The target is a DUF2524 domain-containing protein from Bacillaceae.

Target sequence: MAERTHLEHFLEKAETTLEEAQKTFDDSQRVQEGDYGEYIQAQRNLQELNDELGTLMHAATPEQRDQLYRTQIQVNQLQNHFILKR

Starting minibinder sequence: SPEVVRQATKLRDKLRRYAKKVSKDDAKQINRAINKIEKVLREGDLDKTQSALDKAAQDITKILLRLQ

A model of the two together, with the target as the first chain:
């Protein structure tokens, strides 16, 4: 069961992380060579979100799981973009 | 949808290239993901295809991060 304050903090972190990773990915497409360190760090941050999602999903109520599922979809889609680009 | 199938095909092809560049143990993991993707593509089940993509995203990202 995910505690409500913990879930709220995670969702805020996830939103920020997804926005930053999306910007990093977009920059990598417009610039022939983006900052490779930033690219790898973005992949690392996305994977950390996935690990946290897994933990939170196990303890989640049905309503919490629905919120987490929407986040999980966004993370997985962006991870695939990073994999395909590399 | 056709987009899911296209993404799955592209990821499978990319994974085949990665399997040639990694350790034997990592290649086994990548090949298991490839086999799962190919199976769900043959079955034509779009939900299972999306699930296989999501699982591959997590597992393959971990392998790629170790290569750095």
């Amino acid at each position: 069961m995910a505690e409500r304050t913990h879930l709220e903090h995670f969702l805020e972190k996830a939103e920020t992380t997804l926005e930053e990773a999306q910007k990093t990915f977009d920059d990598s497409q417009r610039v022939q060579e983006g900052d490779y360190g930033e690219y790898i760090q973005a992949q690392r941050n996305l994977q950390e979100l996935n690990d946290e999602l897994g933990t939170l999903m196990h303890a989640a109520t049905p309503e919490q799981r629905d919120q987490l599922y929407r986040t999980q979809i966004q993370v997985n889609q962006l991870q695939n973009h990073f994999i395909l680009k590399r | 949808s056709p987009e899911v199938v296209r993404q799955a095909t592209k990821l499978r092809d990319k994974l085949r290239r990665y399997a040639k560049k990694v350790s034997k143990d990592d290649a086994k993991q990548i090949n298991r993901a490839i086999n799962k993707i190919e199976k769900v593509l043959r079955e034509g089940d779009l939900d299972k295809t999306q699930s296989a993509l999501d699982k591959a995203a997590q597992d393959i990202t971990k392998i790629l991060l170790r290569l750095q």

All structures and effects described here were predicted, and none rests on a measurement.

## Step 1: Y18A/Q68V

Y18A/Q68V was predicted to disfavor complex formation relative to the starting design. Binder Y18, in helix 1, had grazed target I83 and R86, whereas alanine made no persistent contact. At the binder's C-terminus, Q68 had hydrogen-bonded to target Y36 and rested against Y36 and I40. Valine, whose side chain cannot hydrogen-bond, kept only I40, and binder L65 also lost target Q47. Either mutation could have been responsible, and neither was kept.

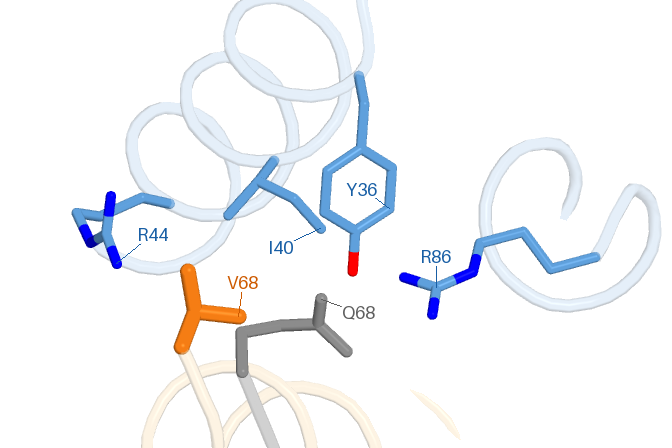
Q68V near target Y36, I40, R44 and R86, with the old side chain in gray, the new one in orange and target residues in blue. Throughout, dashed lines are the polar contacts of just the one model drawn; only those that persist from model to model count as bonds in the text.

## Step 2: L53Q/Q68F

The L53Q/Q68F substitution enhanced predicted affinity for the target. Binder position 53, in helix 3, only brushed target N80 with either side chain. Binder F68 gave up the hydrogen bond to target Y36 and the contact with I40, lying instead against Y36 and R86, both plausible partners for an aromatic ring. Binder D54 and Q58 gained hydrogen bonds to target N80 and Q47, respectively, although L65 lost Q47. This step did not separate the mutations, and both entered the running best.

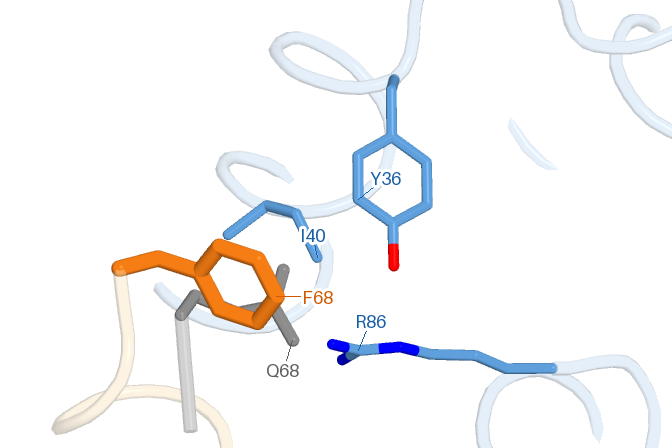
Q68F with target Y36, I40 and R86.

## Step 3: F68Q

Variant F68Q, modelled against the target, showed a loss in affinity. Glutamine recovered the hydrogen bond to target Y36 and the contact with I40, while binder A57 settled against target N80 and L65 against target Q47. However, the hydrogen bonds from binder D54 and Q58 to target N80 and Q47 disappeared. In this background, phenylalanine may have helped by seating helix 3 where those bonds could form. F68 was retained.

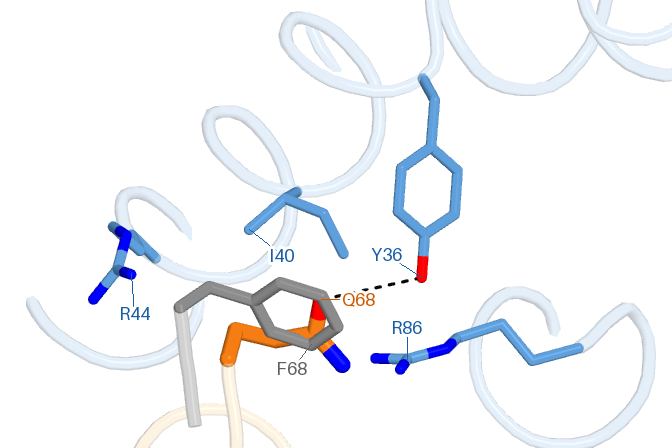
F68Q with target Y36, I40, R44 and R86.

## Step 4: Q53R/L65K

Taken as a pair, Q53R/L65K appeared to disfavor binding strongly in the prediction. Binder Q53 had been marginal to the interface, but L65, in helix 3, had lain against target Q43 and R44. The variant could not be placed reliably on the target, so its contacts are unknown. Lysine may have traded nonpolar packing for repulsion from target R44, though the new arginine could also have contributed. The running best was unchanged.

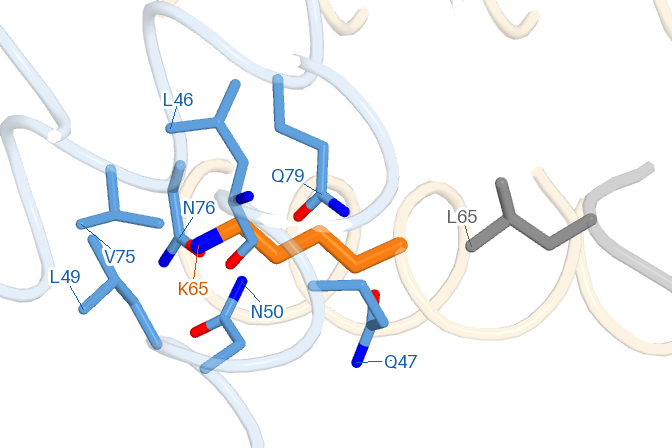
L65K, superimposed on the earlier design's pose, with target L46, Q47, L49, N50, V75, N76 and Q79.

## Step 5: L11Y/Q58V

Relative to the running best, L11Y/Q58V was expected to bind far worse. Binder L11, in helix 1, had touched target L84, and Q58 had fitted against target Q47 and N50, hydrogen-bonding to Q47. No dependable binding geometry emerged for the variant. Valine could not supply that hydrogen bond, and tyrosine may have crowded target L84, but these explanations could not be told apart. Both mutations were dropped.

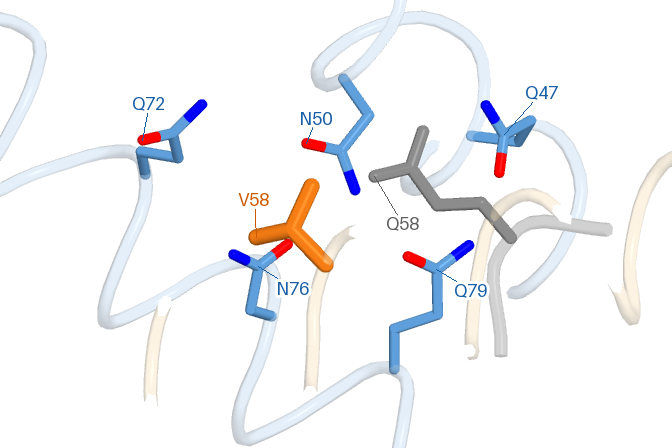
Q58V, superimposed on the earlier design's pose, with target Q47, N50, Q72, N76 and Q79.

## Step 6: A57G

A57G rendered the binder more potent at binding the target, as computed. Binder A57, in helix 3, had lightly touched target N80 and I83, and glycine remained just as marginal, now also near Q79. The larger changes lay elsewhere. Binder T61 gained a hydrogen bond to target Q79, K10 replaced L11 against target L84, and D54 lost its hydrogen bond to target N80. Glycine usually costs helix stability, but removing the methyl group may have let the helix sit more favorably on the target. A57G was carried forward.

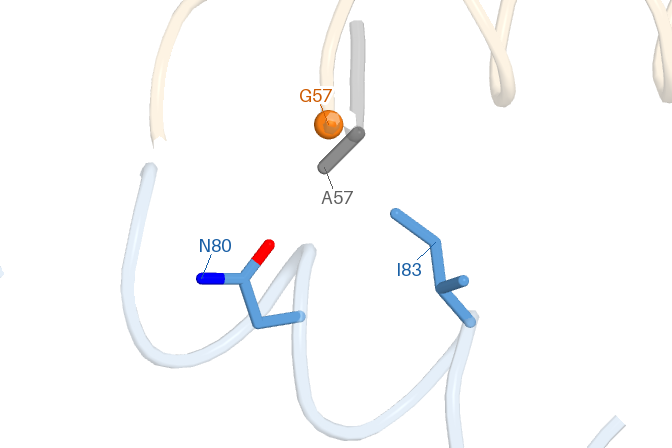
A57G with target N80 and I83.

## Step 7: I60N/F68Q

I60N/F68Q was predicted to disfavor complex formation strongly. Binder I60, in helix 3, had made a hydrophobic contact with target I83, and F68 had leaned on target Y36, I40 and R86. The variant's position on the target was uncertain. Polar asparagine would be a poor partner for target I83, although this step alone could not assign the loss to it. The pair was not kept.

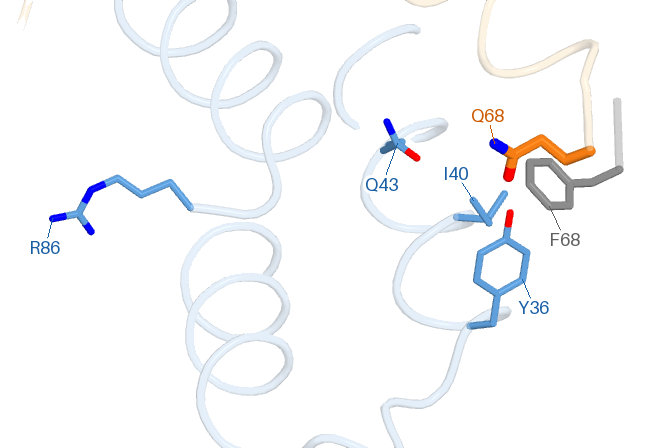
F68Q with target Y36, I40, Q43 and R86.

## Step 8: F68Q

The F68Q substitution enhanced computed affinity for the target. Glutamine lost the contact with target R86, stayed against Y36 and I40, and added a hydrogen bond to Y36. The same mutation had been unfavorable in step 3, with alanine at binder position 57. With glycine there, binder Q58 kept its hydrogen bond to target Q47, which may explain the reversal. The result also pointed to I60N as the cause of the loss in step 7. The running best now carried L53Q/A57G relative to the start.

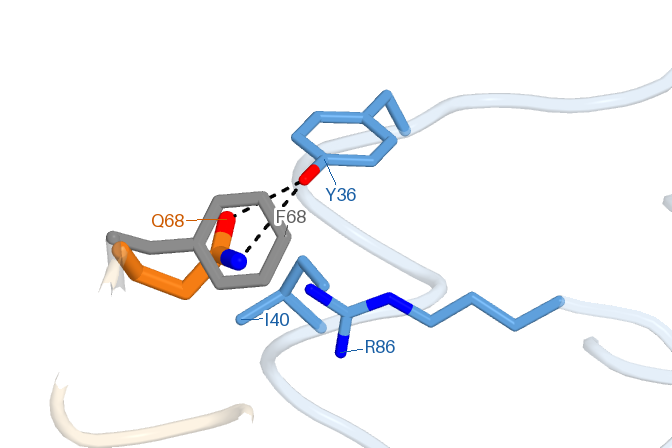
F68Q with target Y36, I40 and R86.

## Step 9: Q53L

Variant Q53L showed essentially no change in modelled affinity. Both side chains only skimmed target N80, and no other contacts shifted, suggesting that this peripheral binder position accepted an amide and a nonpolar group about equally. Q53 stayed in the running best.

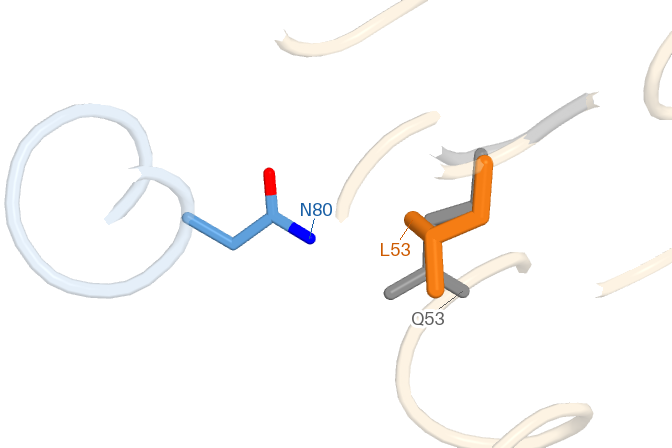
Q53L with target N80.

## Step 10: I60L

Taken on its own, I60L appeared to disfavor binding in the model. Leucine only grazed target I83, against which isoleucine had been seated. Binder K10 and K14 lost target L84, and T61 lost target Q47. In exchange, binder L11 regained target L84, and K14 and D54 formed hydrogen bonds to the target's I83 backbone and N80, respectively. Because leucine and isoleucine are similarly hydrophobic, shape probably mattered here. I60 was retained.

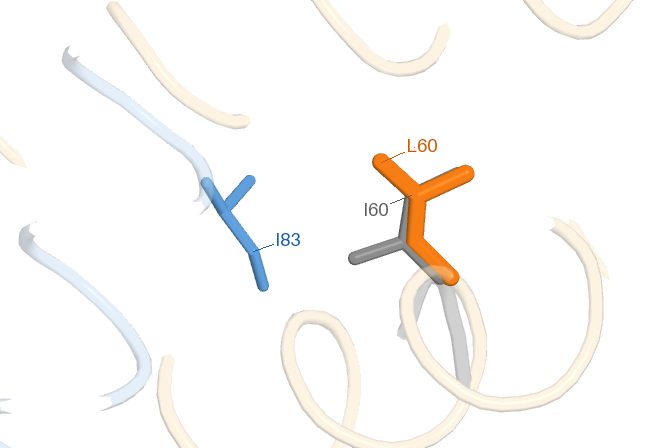
I60L with target I83.

## Step 11: K14D

Relative to the running best, K14D was predicted to bind far worse. Binder K14, in helix 1, had stretched across target I83 and L84 and hydrogen-bonded to the backbone of R86. The variant yielded no trustworthy complex. Aspartate is short, negatively charged and unable to donate a side-chain hydrogen bond, so it probably reproduced neither the packing nor the polar contact. K14 was kept.

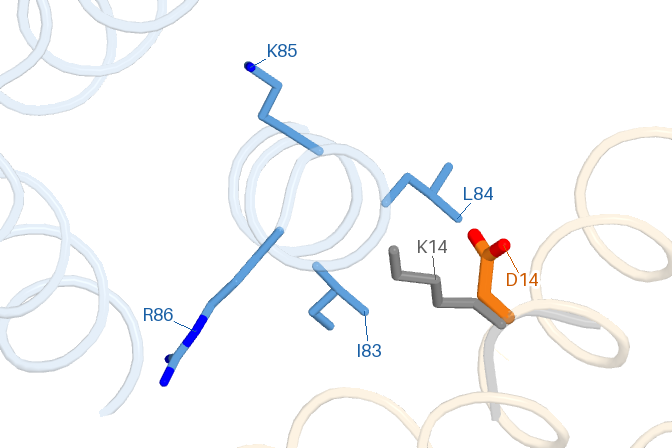
K14D, superimposed on the earlier design's pose, with target I83, L84, K85 and R86.

## Step 12: Y18I/T61S

Y18I/T61S rendered the binder much less potent at binding the target in the prediction. Binder Y18 had been hydrogen-bonded to the backbone of target R86, whereas isoleucine made no lasting contact. At binder position 61, serine kept threonine's hydrogen bond to target Q79, added one to Q47, and shifted its packing from Q47 to Q79. Binder Q58 lost its hold on target Q47 and I60 left target I83, with binder L65 and L64, respectively, meeting those residues instead. The new hydrogen bond evidently did not offset the losses, but neither mutation was isolated. Both were discarded.

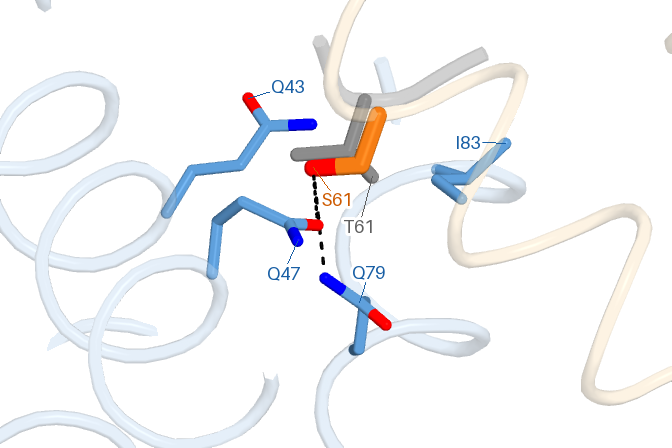
T61S with target Q43, Q47, Q79 and I83.

## Step 13: Q58Y/T61H

Q58Y/T61H was expected to disfavor complex formation severely. Binder Q58 and T61, about a turn apart in helix 3, had hydrogen-bonded to target Q47 and Q79, respectively. The variant could not be positioned with confidence. Bulky rings may have fitted poorly among these target amides, though either mutation alone might have sufficed. Neither was carried forward.

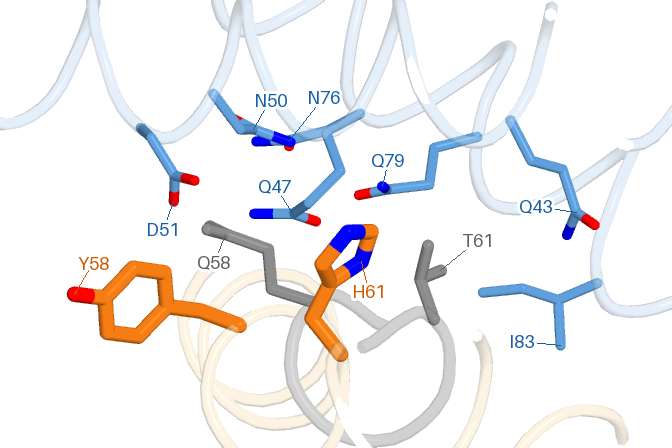
Q58Y/T61H, superimposed on the earlier design's pose, with target Q43, Q47, N50, D51, N76, Q79 and I83.

## Step 14: L11V

The L11V substitution reduced predicted affinity for the target. In the running best, binder L11 made only glancing contact with target N80, I83 and L84, whereas valine sat against L84. Binder D54 regained its hydrogen bond to target N80, and L64 lost target R86. These mixed changes did not clearly explain the outcome. L11 was retained.

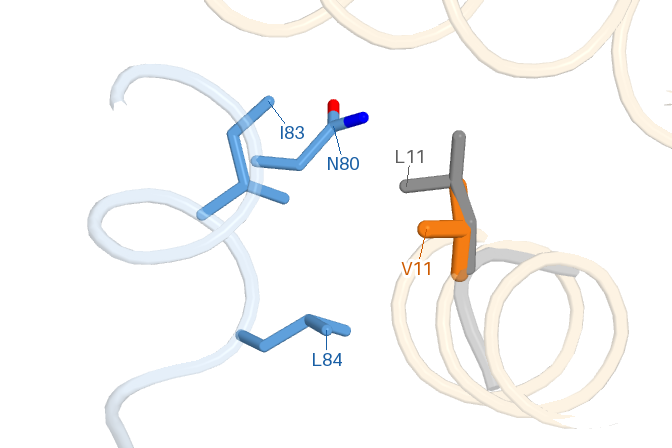
L11V with target N80, I83 and L84.

## Step 15: Q29V

Variant Q29V showed no appreciable change in computed affinity. Binder position 29 lay in helix 2, and neither side chain engaged the target persistently, consistent with a site outside the interface. The mutation was not adopted.

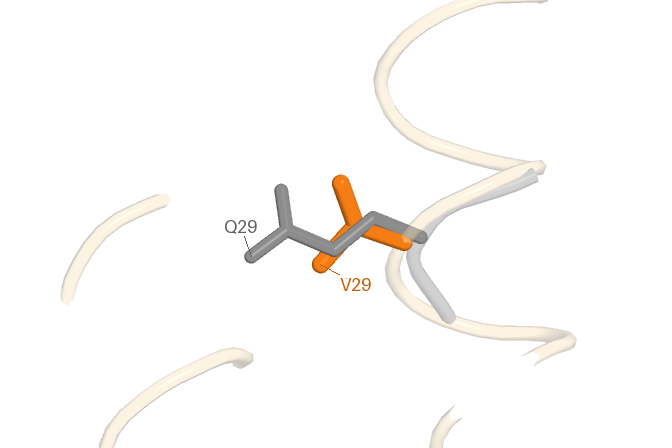
Q29V, with no target residue close enough to be drawn.

## Step 16: Q53L/I60Y

Taken together, Q53L/I60Y appeared to favor binding in the model. Binder position 53 still only brushed target N80, and Y60 preserved the contact with target I83. Binder Q7 and L11 came to rest against target L84, and D54 hydrogen-bonded to target N80. Binder K14 lost target L84 and its bond to the R86 backbone, and L64 also left target R86. Since Q53L alone had been neutral in the same background, I60Y probably drove the gain, although cooperation was not excluded. Its broad ring may have covered target I83 in a way that leucine and asparagine could not. Both mutations were kept.

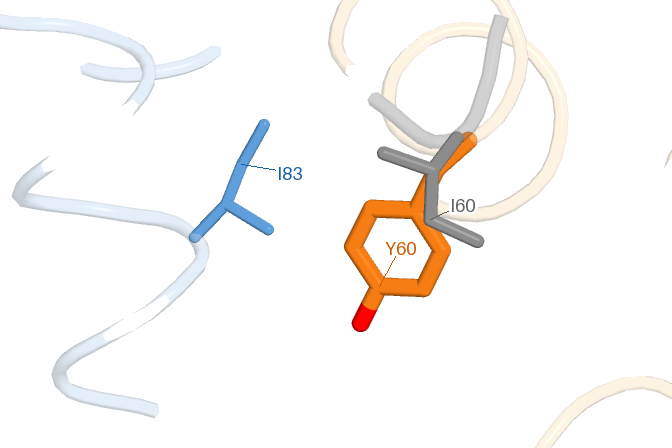
I60Y with target I83.

## The resulting design and the target's preferences

The step 16 variant was the best overall. It differed from the start only by A57G/I60Y, yet was predicted to bind far better, with a confidently modelled interface.

Final minibinder sequence: SPEVVRQATKLRDKLRRYAKKVSKDDAKQINRAINKIEKVLREGDLDKTQSALDKAGQDYTKILLRLQ

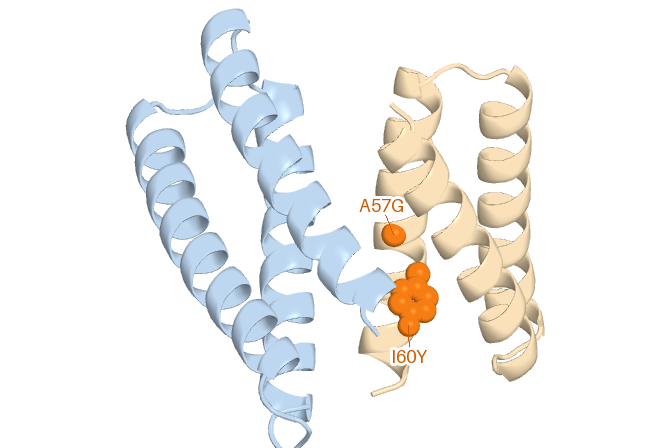
The whole final complex, with the target in pale blue, the binder in pale orange and the side chains that differ from the start as orange spheres.

The predictions favored a binder that covered the target's hydrophobic I83 and L84. In the final model, binder Y60 and K14 met target I83, while Q7, K10 and L11 gathered around target L84. Binder position 60 did best with tyrosine, followed by isoleucine. Lysine was preferred to aspartate at 14, and leucine to valine at 11.

Along helix 3, the predictions favored glycine at 57 and polar side chains facing the target's amides. Binder D54 hydrogen-bonded to target N76 and N80, Q58 to target Q47, and T61 to target Q79. Binder K62 formed a salt bridge with target D51, though neither K62 nor D54 was varied. Nonpolar L65 lay against target R44 and Q47. Binder position 68, beside target I40, favored glutamine with G57 but phenylalanine with A57, while Q29V and Q53L made little difference.

The predictions argued against aspartate at binder position 14, asparagine or leucine at 60, and valine at 11. Lysine at 65, arginine at 53, tyrosine at 11 and the tested replacements of Y18, Q58 and T61 also warranted caution, although each was seen only within an unfavorable pair.